User: What surface does this nanobody cover on its target, a DUF1902 domain-containing protein from the Burkholderia cepacia complex?

Target: MGHDRASLVKVTIKREDGMLFAKSADLEGLFVCAATNEQLSKRLMQAIAKLASFTSGVEVRVDPVLEGGATASDRPIDKFIVHYAAA

Starting nanobody: QVQLVETGGGLVQPGGSLRLSCAASGFTFSKSLMGWARQVPGKGLEWVSYIDEDDDPWYQDSVKGRFTISRDNAKSTVYLQMNSLKPEDTAVYYCATMQLDPSTKEPKLSWGQGTQVTVSS

The predicted pose of the binder on its target:
């Protein structure tokens, strides 16, 4: 069996009527909404972990990609690293 | 067709309570995020609370501890219990749900007509 794997999940985020909507071409079926950037990041990490774990059959850990010292409150996080546990 | 009908608004004194109800039809209620937004004069639309299909709620900071969202899947109804009401809670409250448009695959918010809540002495 190989080494621990990681993959990048990029999300597309749009705002409509005060709500943020996120989906991803990298992870089929991912669809999340939230009212704030912080809530969106939290719900995205939970949903990515759930969906990636279900699809792969192993536990996963999800970390946000934080660029340029920005915080989730300033802008929505749109990139996540998924770490898959070894089988 | 999605339909959302709010009831339970009215006039109440500061410190009072109201319970809003939103009867839903035209979609699979038990698999949908349900929420409440309000239109406060001079401030635009703001989200107050929502609850997902796993009964996991979110509240904006100004209502935490005072408002409780809940859902009853058997009645396709979402509720907002509003306690310790303040004049700044005065607004039109709208029920909302999020759907993916089956033909375009784009997100779509569906809204009720709103119910007025007025908190005044």
């Amino acid at each position: 069996m190989g080494h621990d794997r990681a993959s990048l999940v990029k999300v597309t985020i749009k705002r409509e009527d005060g709500m943020l909507f996120a989906k991803s071409a990298d992870l089929e079926g991912l669809f999340v909404c939230a009212a704030t950037n912080e809530q969106l990041s939290k719900r995205l990490m939970q949903a990515i972990a759930k969906l990636a774990s279900f699809t792969s059959g192993v536990e996963v850990r999800v970390d946000p990609v934080l660029e340029g010292g920005a915080t989730a409150s300033d802008r929505p996080i749109d990139k996540f690293i998924v770490h898959y546990a070894a089988a | 067709q999605v339909q959302l009908v709010e009831t339970g608004g009215g006039l109440v004194q500061p410190g009072g309570s109201l319970r809003l109800s939103c009867a839903a039809s035209g979609f699979t209620f038990s698999k949908s995020l349900m929420g409440w937004a309000r239109q406060v004069p001079g401030k635009g639309l703001e989200w107050v609370s929502y609850i997902d299909e796993d009964d996991d709620p979110w509240y904006q900071d100004s209502v935490k501890g005072r408002f409780t969202i809940s859902r009853d899947n058997a009645k396709s109804t979402v509720y907002l219990q509003m306690n310790s009401l303040k004049p700044e809670d005065t607004a039109v409250y709208y029920c909302a749900t999020m759907q993916l448009d089956p033909s375009t695959k784009e997100p779509k918010l569906s809204w009720g007509q709103g119910t007025q809540v007025t908190v005044s002495s």

Advisor: It covers a hydrophobic patch of target strands and loops, formed by M19, F21, F31, C33, A34 and A35. Around it lie the target's D17 and K23 and the helical residues Q39, R43 and K50. Numbering is sequential along each chain and follows no antibody scheme. Nothing here is measured in a lab: the structures are predicted, and each effect is judged by a computed interface score.

User: The first trial is Y50→L, in the binder's CDR2. What happens?

Advisor: Y50 rests against target M19, A34 and A35, and hydrogen bonds to Q39 and the A35 backbone. The substitution is predicted to destabilize the complex severely, so the parent sequence, meaning the best so far, stays. No reliable pose emerges, perhaps because leucine lacks both the ring and the hydroxyl.

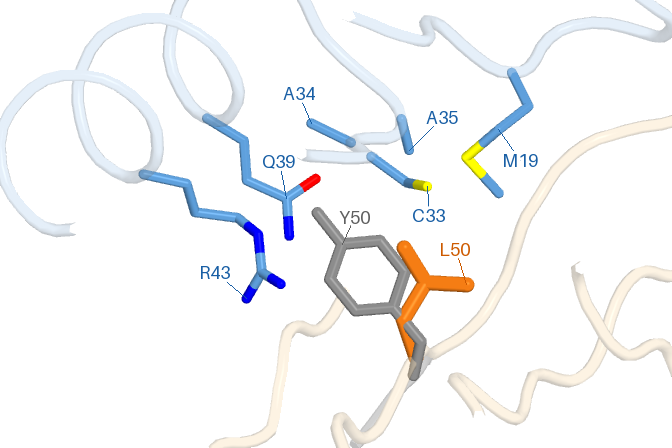
Y50→L is shown with the old side chain in gray, the new in orange, and target residues including M19, A35 and Q39 in blue. Here and below, any dashes link polar atoms that lie close in one sampled model; the text follows the consensus of the predictions, so the two can differ.

User: What about L33→H, E53→V and S103→Y together?

Advisor: Binder L33, in CDR1, touches target C33, while the other two make no lasting contact. This variant is far superior by the score and becomes the parent sequence. H33 meets target F31 and C33 and hydrogen bonds to the F31 backbone. Binder D56 and P57 also engage target R43, while M98 leaves F31. Since V53 and Y103 stay off the target, histidine is the likeliest contributor, though this trial does not isolate it.

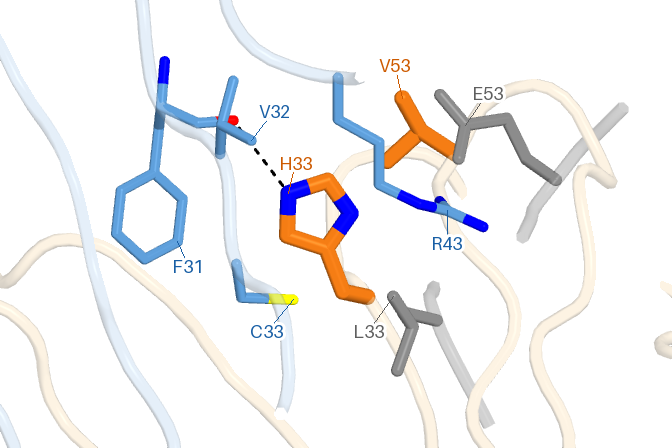
L33→H and E53→V appear with target F31, V32, C33 and R43.

User: How does W58→Y fare?

Advisor: W58, in CDR2, lies against target A35 and Q39. The substitution is predicted to be neutral and is not kept. Tyrosine retains only the Q39 contact, which suggests a smaller aromatic ring suffices.

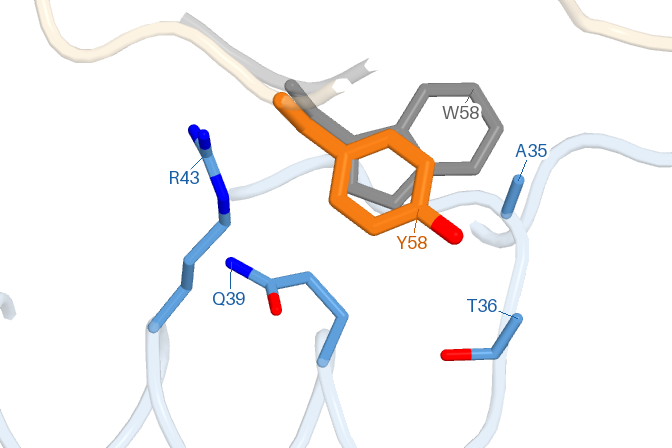
W58→Y is drawn beside target A35, T36, Q39 and R43.

User: And K31→D, H33→Y and L109→I?

Advisor: Binder K31 has no steady partner, H33 holds target F31 and C33, and L109 in CDR3 touches target E16, D17 and F21. The set scores about level with the parent sequence, which stays. Y33 hydrogen bonds to the backbone of C33 instead of F31, and I109 keeps leucine's neighbours, so both may be fair exchanges. Binder E106 and P107 gain target K14, while W111 loses target D17.

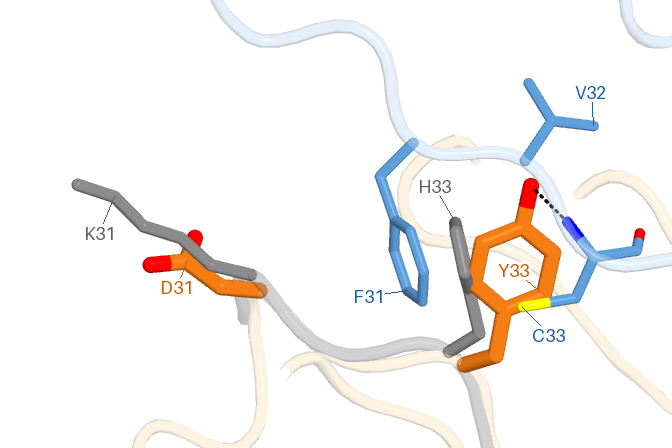
H33→Y and K31→D are shown with target F31, V32 and C33.

User: What does Q99→R do?

Advisor: Q99, in CDR3, only grazes target F31. Arginine is predicted to be beneficial and joins the parent sequence. It too merely brushes F31, so the contacts do not explain the gain.

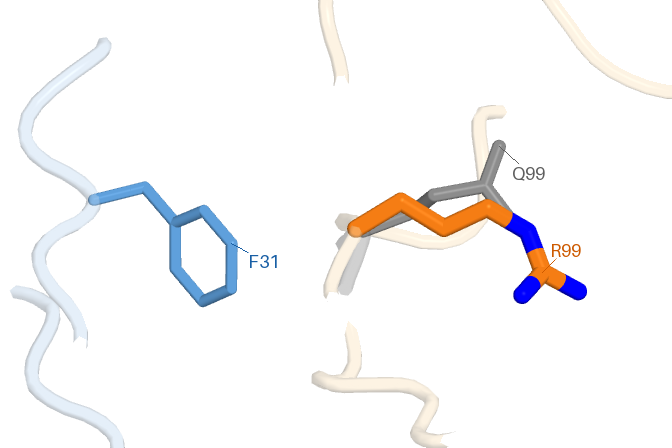
Q99→R is drawn with target F31.

User: What follows from D52→Q?

Advisor: D52, in CDR2, forms a salt bridge with target R43. The substitution is predicted to be strongly deleterious and is dropped. Glutamine still touches R43 but cannot pair with its positive charge, the likely source of the loss.

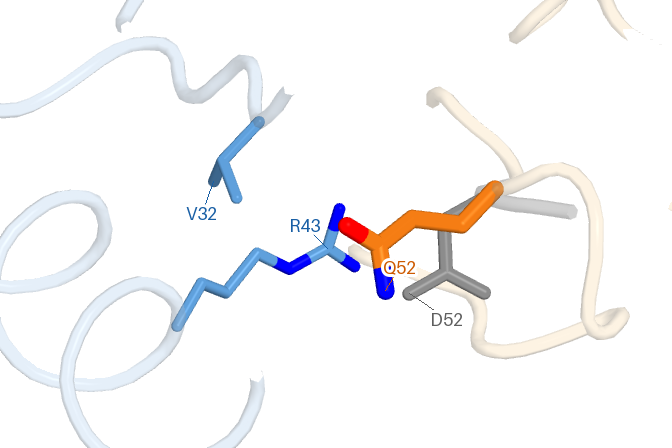
D52→Q appears beside target V32 and R43.

User: How about P107→E?

Advisor: P107, in CDR3, sits against target F21 and F31. The predicted effect is neutral, so proline stays. Glutamate keeps both contacts and adds a salt bridge to target K23, whose value may be offset by the cost of drawing a charge out of water.

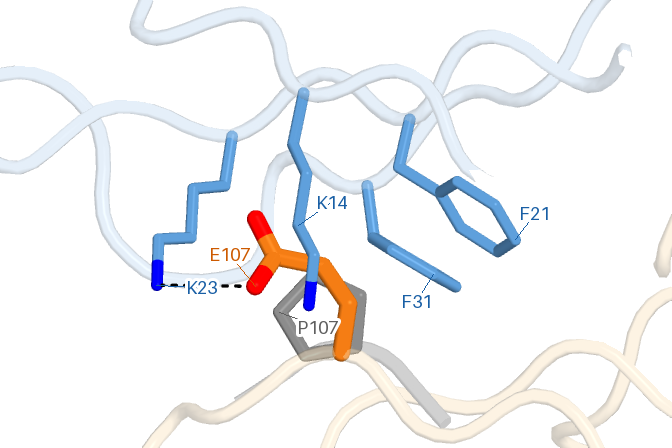
P107→E is shown among target K14, F21, K23 and F31.

User: Suppose Y50→K, L100→Q and P107→A are combined?

Advisor: Binder Y50 now contacts target M19, A34, A35 and R43, L100 touches target F31, and P107 touches F21 and F31. The variant is far inferior by the score and is discarded. It has no dependable pose. A lysine between hydrophobic residues and positive R43 is a plausible cause, but the three effects cannot be separated here.

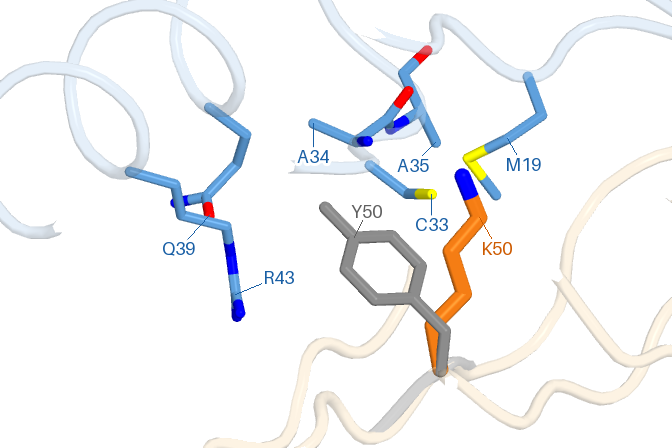
Y50→K is laid onto the parent sequence's pose, near target M19, A35 and R43.

User: What of D56→L, K105→R and P107→S?

Advisor: Binder D56 holds target R43 through a salt bridge and a backbone hydrogen bond, the K105 backbone bonds to target K23, and P107 meets target F21 and F31. Together these are predicted to be neutral, and none is retained. Both backbone bonds survive, and S107 keeps the ring contacts while bonding to target K14. The salt bridge from position 56 looks dispensable, unless the new contacts compensate.

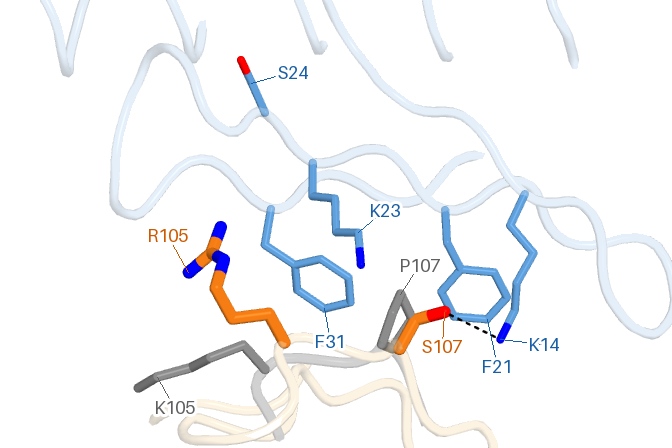
P107→S and K105→R appear with target K14, F21, K23 and F31.

User: What is the prediction for H33→G?

Advisor: Binder H33 lies against target F31 and C33 and bonds to the F31 backbone. Glycine is predicted to destabilize the complex greatly, so histidine stays. Without a side chain the position loses its hold, and a new contact between binder W47 and target A35 apparently cannot make up for it.

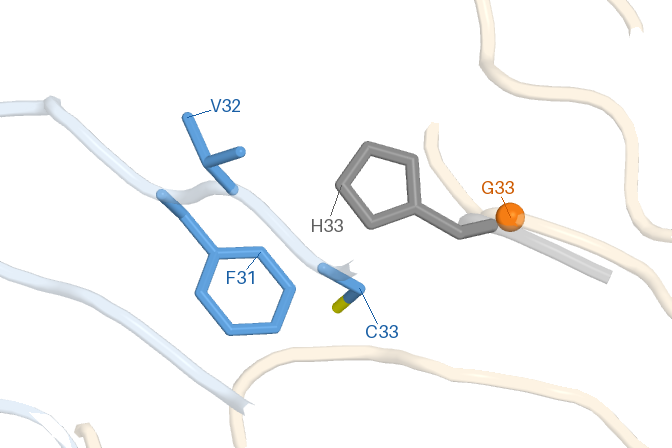
H33→G is drawn beside target F31, V32 and C33.

User: And Y50→M, D52→Y and L100→M?

Advisor: Y50 spans target M19, A34, A35 and R43, D52 pairs with R43, and L100 touches target F31. The combination is inferior by the score and is set aside. M50 keeps only M19, Y52 reaches target C33 and R43 without a salt bridge, and M100 touches target K23 and F31. Binder H33 also loses F31, and D54 loses its salt bridge to target K50. These scattered losses probably outweigh the additions, which include a bond from Y52 to the C33 backbone.

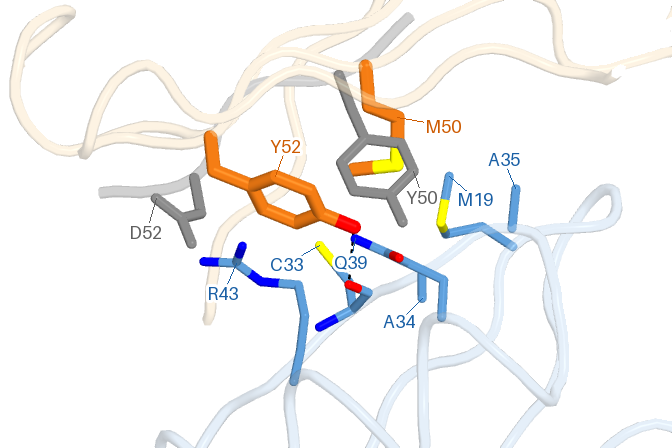
Y50→M and D52→Y are shown with target M19, C33, A35 and R43.

User: What happens with P57→K?

Advisor: The backbone of P57, in CDR2, hydrogen bonds to target R43. Lysine is predicted to be deleterious and is not adopted. That bond disappears, along with the one from the binder's D56 backbone. Proline may hold the loop in shape, and lysine may also repel R43.

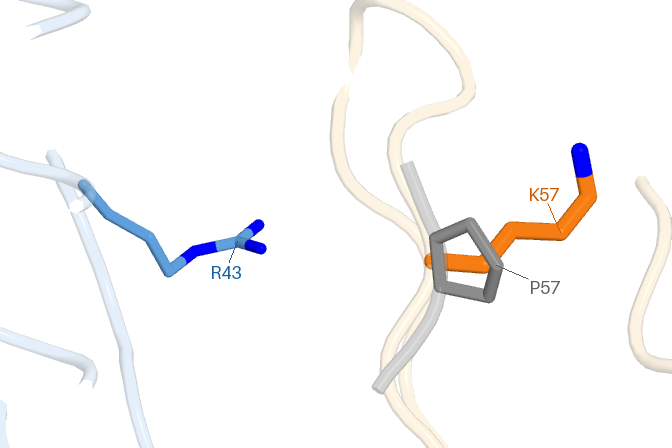
P57→K appears with target R43.

User: How do Y50→F, K105→H and P107→Q fare?

Advisor: Besides its packing, Y50 bonds to the target's A35 backbone, while K105 bonds to target K23 and P107 meets target F21 and F31. The score puts this variant far below the parent sequence, which stands. No trustworthy pose results. Since positions 105 and 107 tolerate other substitutions, suspicion falls on the missing tyrosine hydroxyl, without proof.

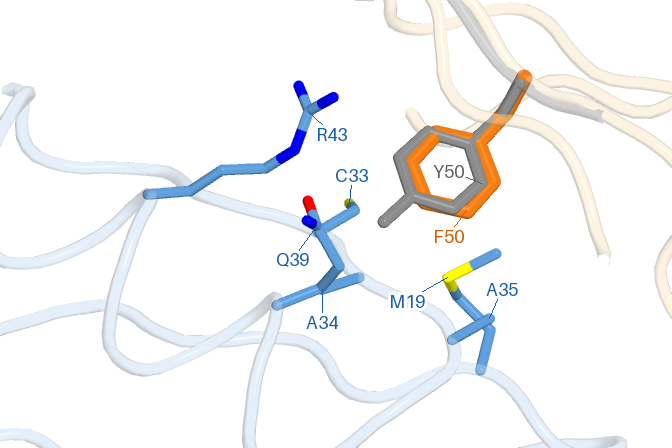
Y50→F is overlaid on the parent sequence's pose, near target M19, A35 and R43.

User: What about L100→Q alone?

Advisor: L100, in CDR3, leans on target F31. This is predicted to be neutral, and leucine remains. Glutamine still touches F31, though binder K105 loses its bond to target K23. This tolerance points further toward Y50→K as the problem in the earlier trial containing both.

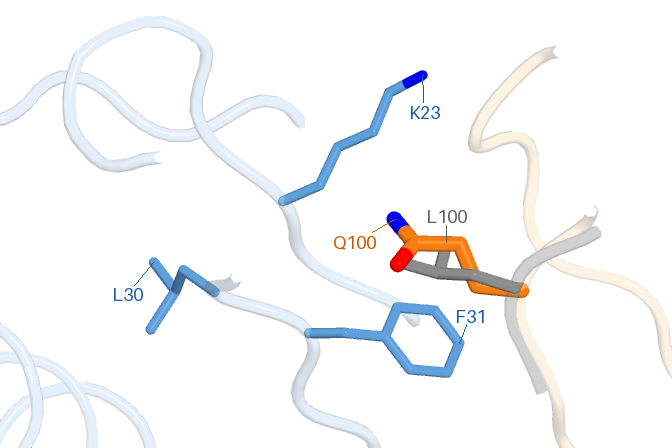
L100→Q is drawn with target K23, L30 and F31.

User: And L109→Y?

Advisor: L109 fits against target E16, D17 and F21. Tyrosine is predicted to destabilize the complex sharply and is rejected. It bonds to the E16 backbone but leaves D17. Elsewhere, binder W47, Y50 and M98 lose packing against target G18, A35 and M19 respectively, although Y50 finds new hydrogen bonds. The larger ring seems to shift the surrounding interface.

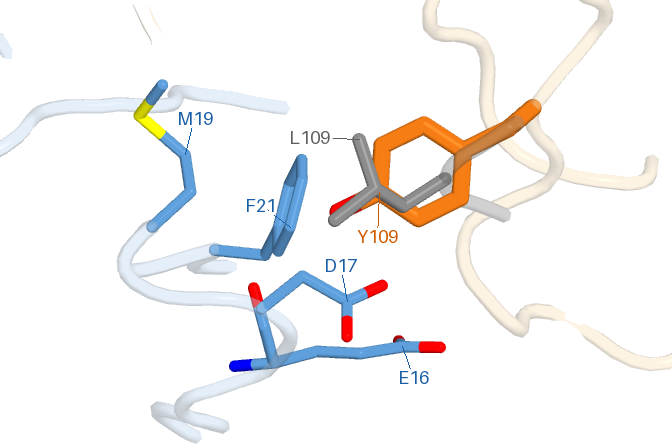
L109→Y appears among target E16, D17, M19 and F21.

User: What comes of P57→K, M98→A and R99→S?

Advisor: P57 bonds to target R43, M98 in CDR3 covers target M19, F21 and C33, and R99 skims target F31. The trio is predicted to be highly deleterious and is not kept. The backbone bonds from positions 56 and 57 vanish again, A98 touches only F21 and F31, and S99 hardly meets F31. The drop exceeds that of P57→K alone, suggesting a cost from losing methionine, arginine or both.

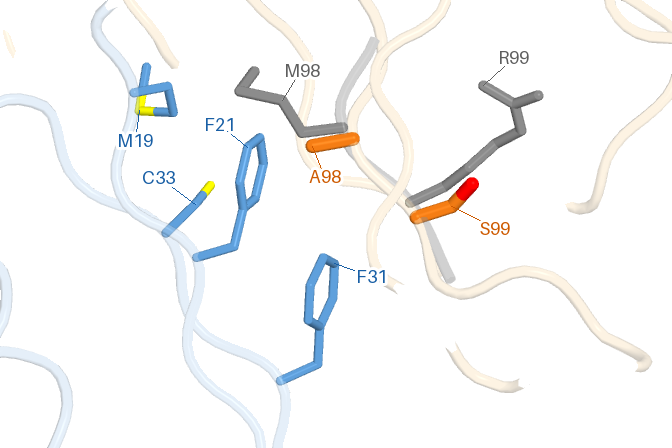
M98→A and R99→S are shown with target M19, F21, F31 and C33.

User: What does the reversion H33→L do?

Advisor: Binder H33 contacts target F31, including its backbone, and C33. Leucine is far inferior by the score, so histidine is retained. L33 touches only C33. This isolates histidine's contribution in the parent sequence and supports the idea that reaching F31 and a backbone partner matters.

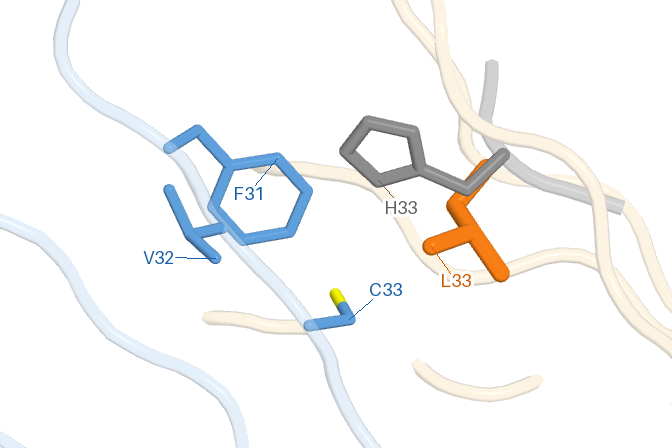
H33→L is drawn next to target F31, V32 and C33.

User: How about D52→Y, W58→I and L109→Y?

Advisor: D52 pairs with target R43, W58 covers target A35 and Q39, and L109 meets target E16, D17 and F21. The set is predicted to destabilize the complex heavily and is dropped. Its pose is too uncertain to read. L109→Y alone is already costly, and removing the charge at position 52 probably hurts too.

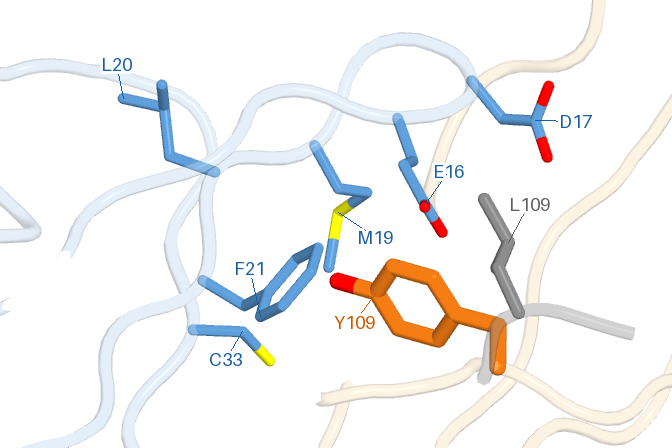
L109→Y is shown with target residues including E16, D17, F21 and C33.

User: Which design is best overall?

Advisor: It carries L33→H, E53→V, Q99→R and S103→Y. It is far superior to the start by the score, with a moderately confident predicted interface.

Final nanobody: QVQLVETGGGLVQPGGSLRLSCAASGFTFSKSHMGWARQVPGKGLEWVSYIDVDDDPWYQDSVKGRFTISRDNAKSTVYLQMNSLKPEDTAVYYCATMRLDPYTKEPKLSWGQGTQVTVSS

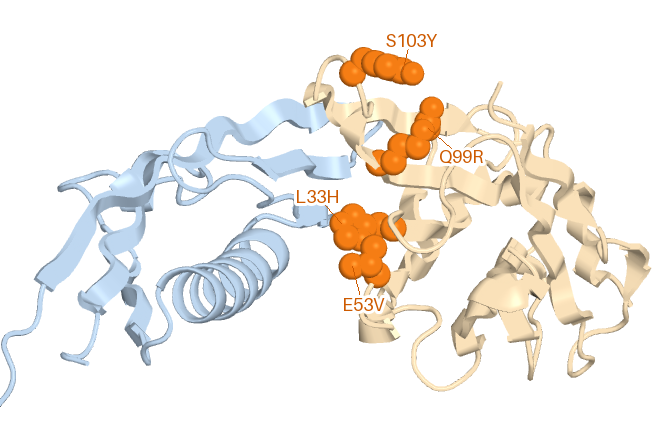
The whole final complex has the target in pale blue, the binder in pale orange, and side chains differing from the start as orange spheres.

User: What does this target want from a binder?

Advisor: The predictions favor rings that both cover the hydrophobic patch and hydrogen bond to its backbone: tyrosine at binder position 50, and histidine, or possibly tyrosine, at 33. Facing target R43 and K50, they favor an acidic CDR2, especially D52, with P57 presenting the backbone. They prefer a leucine-sized aliphatic side chain at binder 109, arginine over glutamine at 99 for unclear reasons, and perhaps methionine at 98. Framework W47 and W111 contact target D17 but are untested.

Binder positions 56, 58, 100, 105 and 107 tolerate some variation, with no predicted gain. The predictions argue against replacing Y50, putting glycine or leucine at 33, neutralizing D52, placing lysine at 57, or enlarging 109 to tyrosine.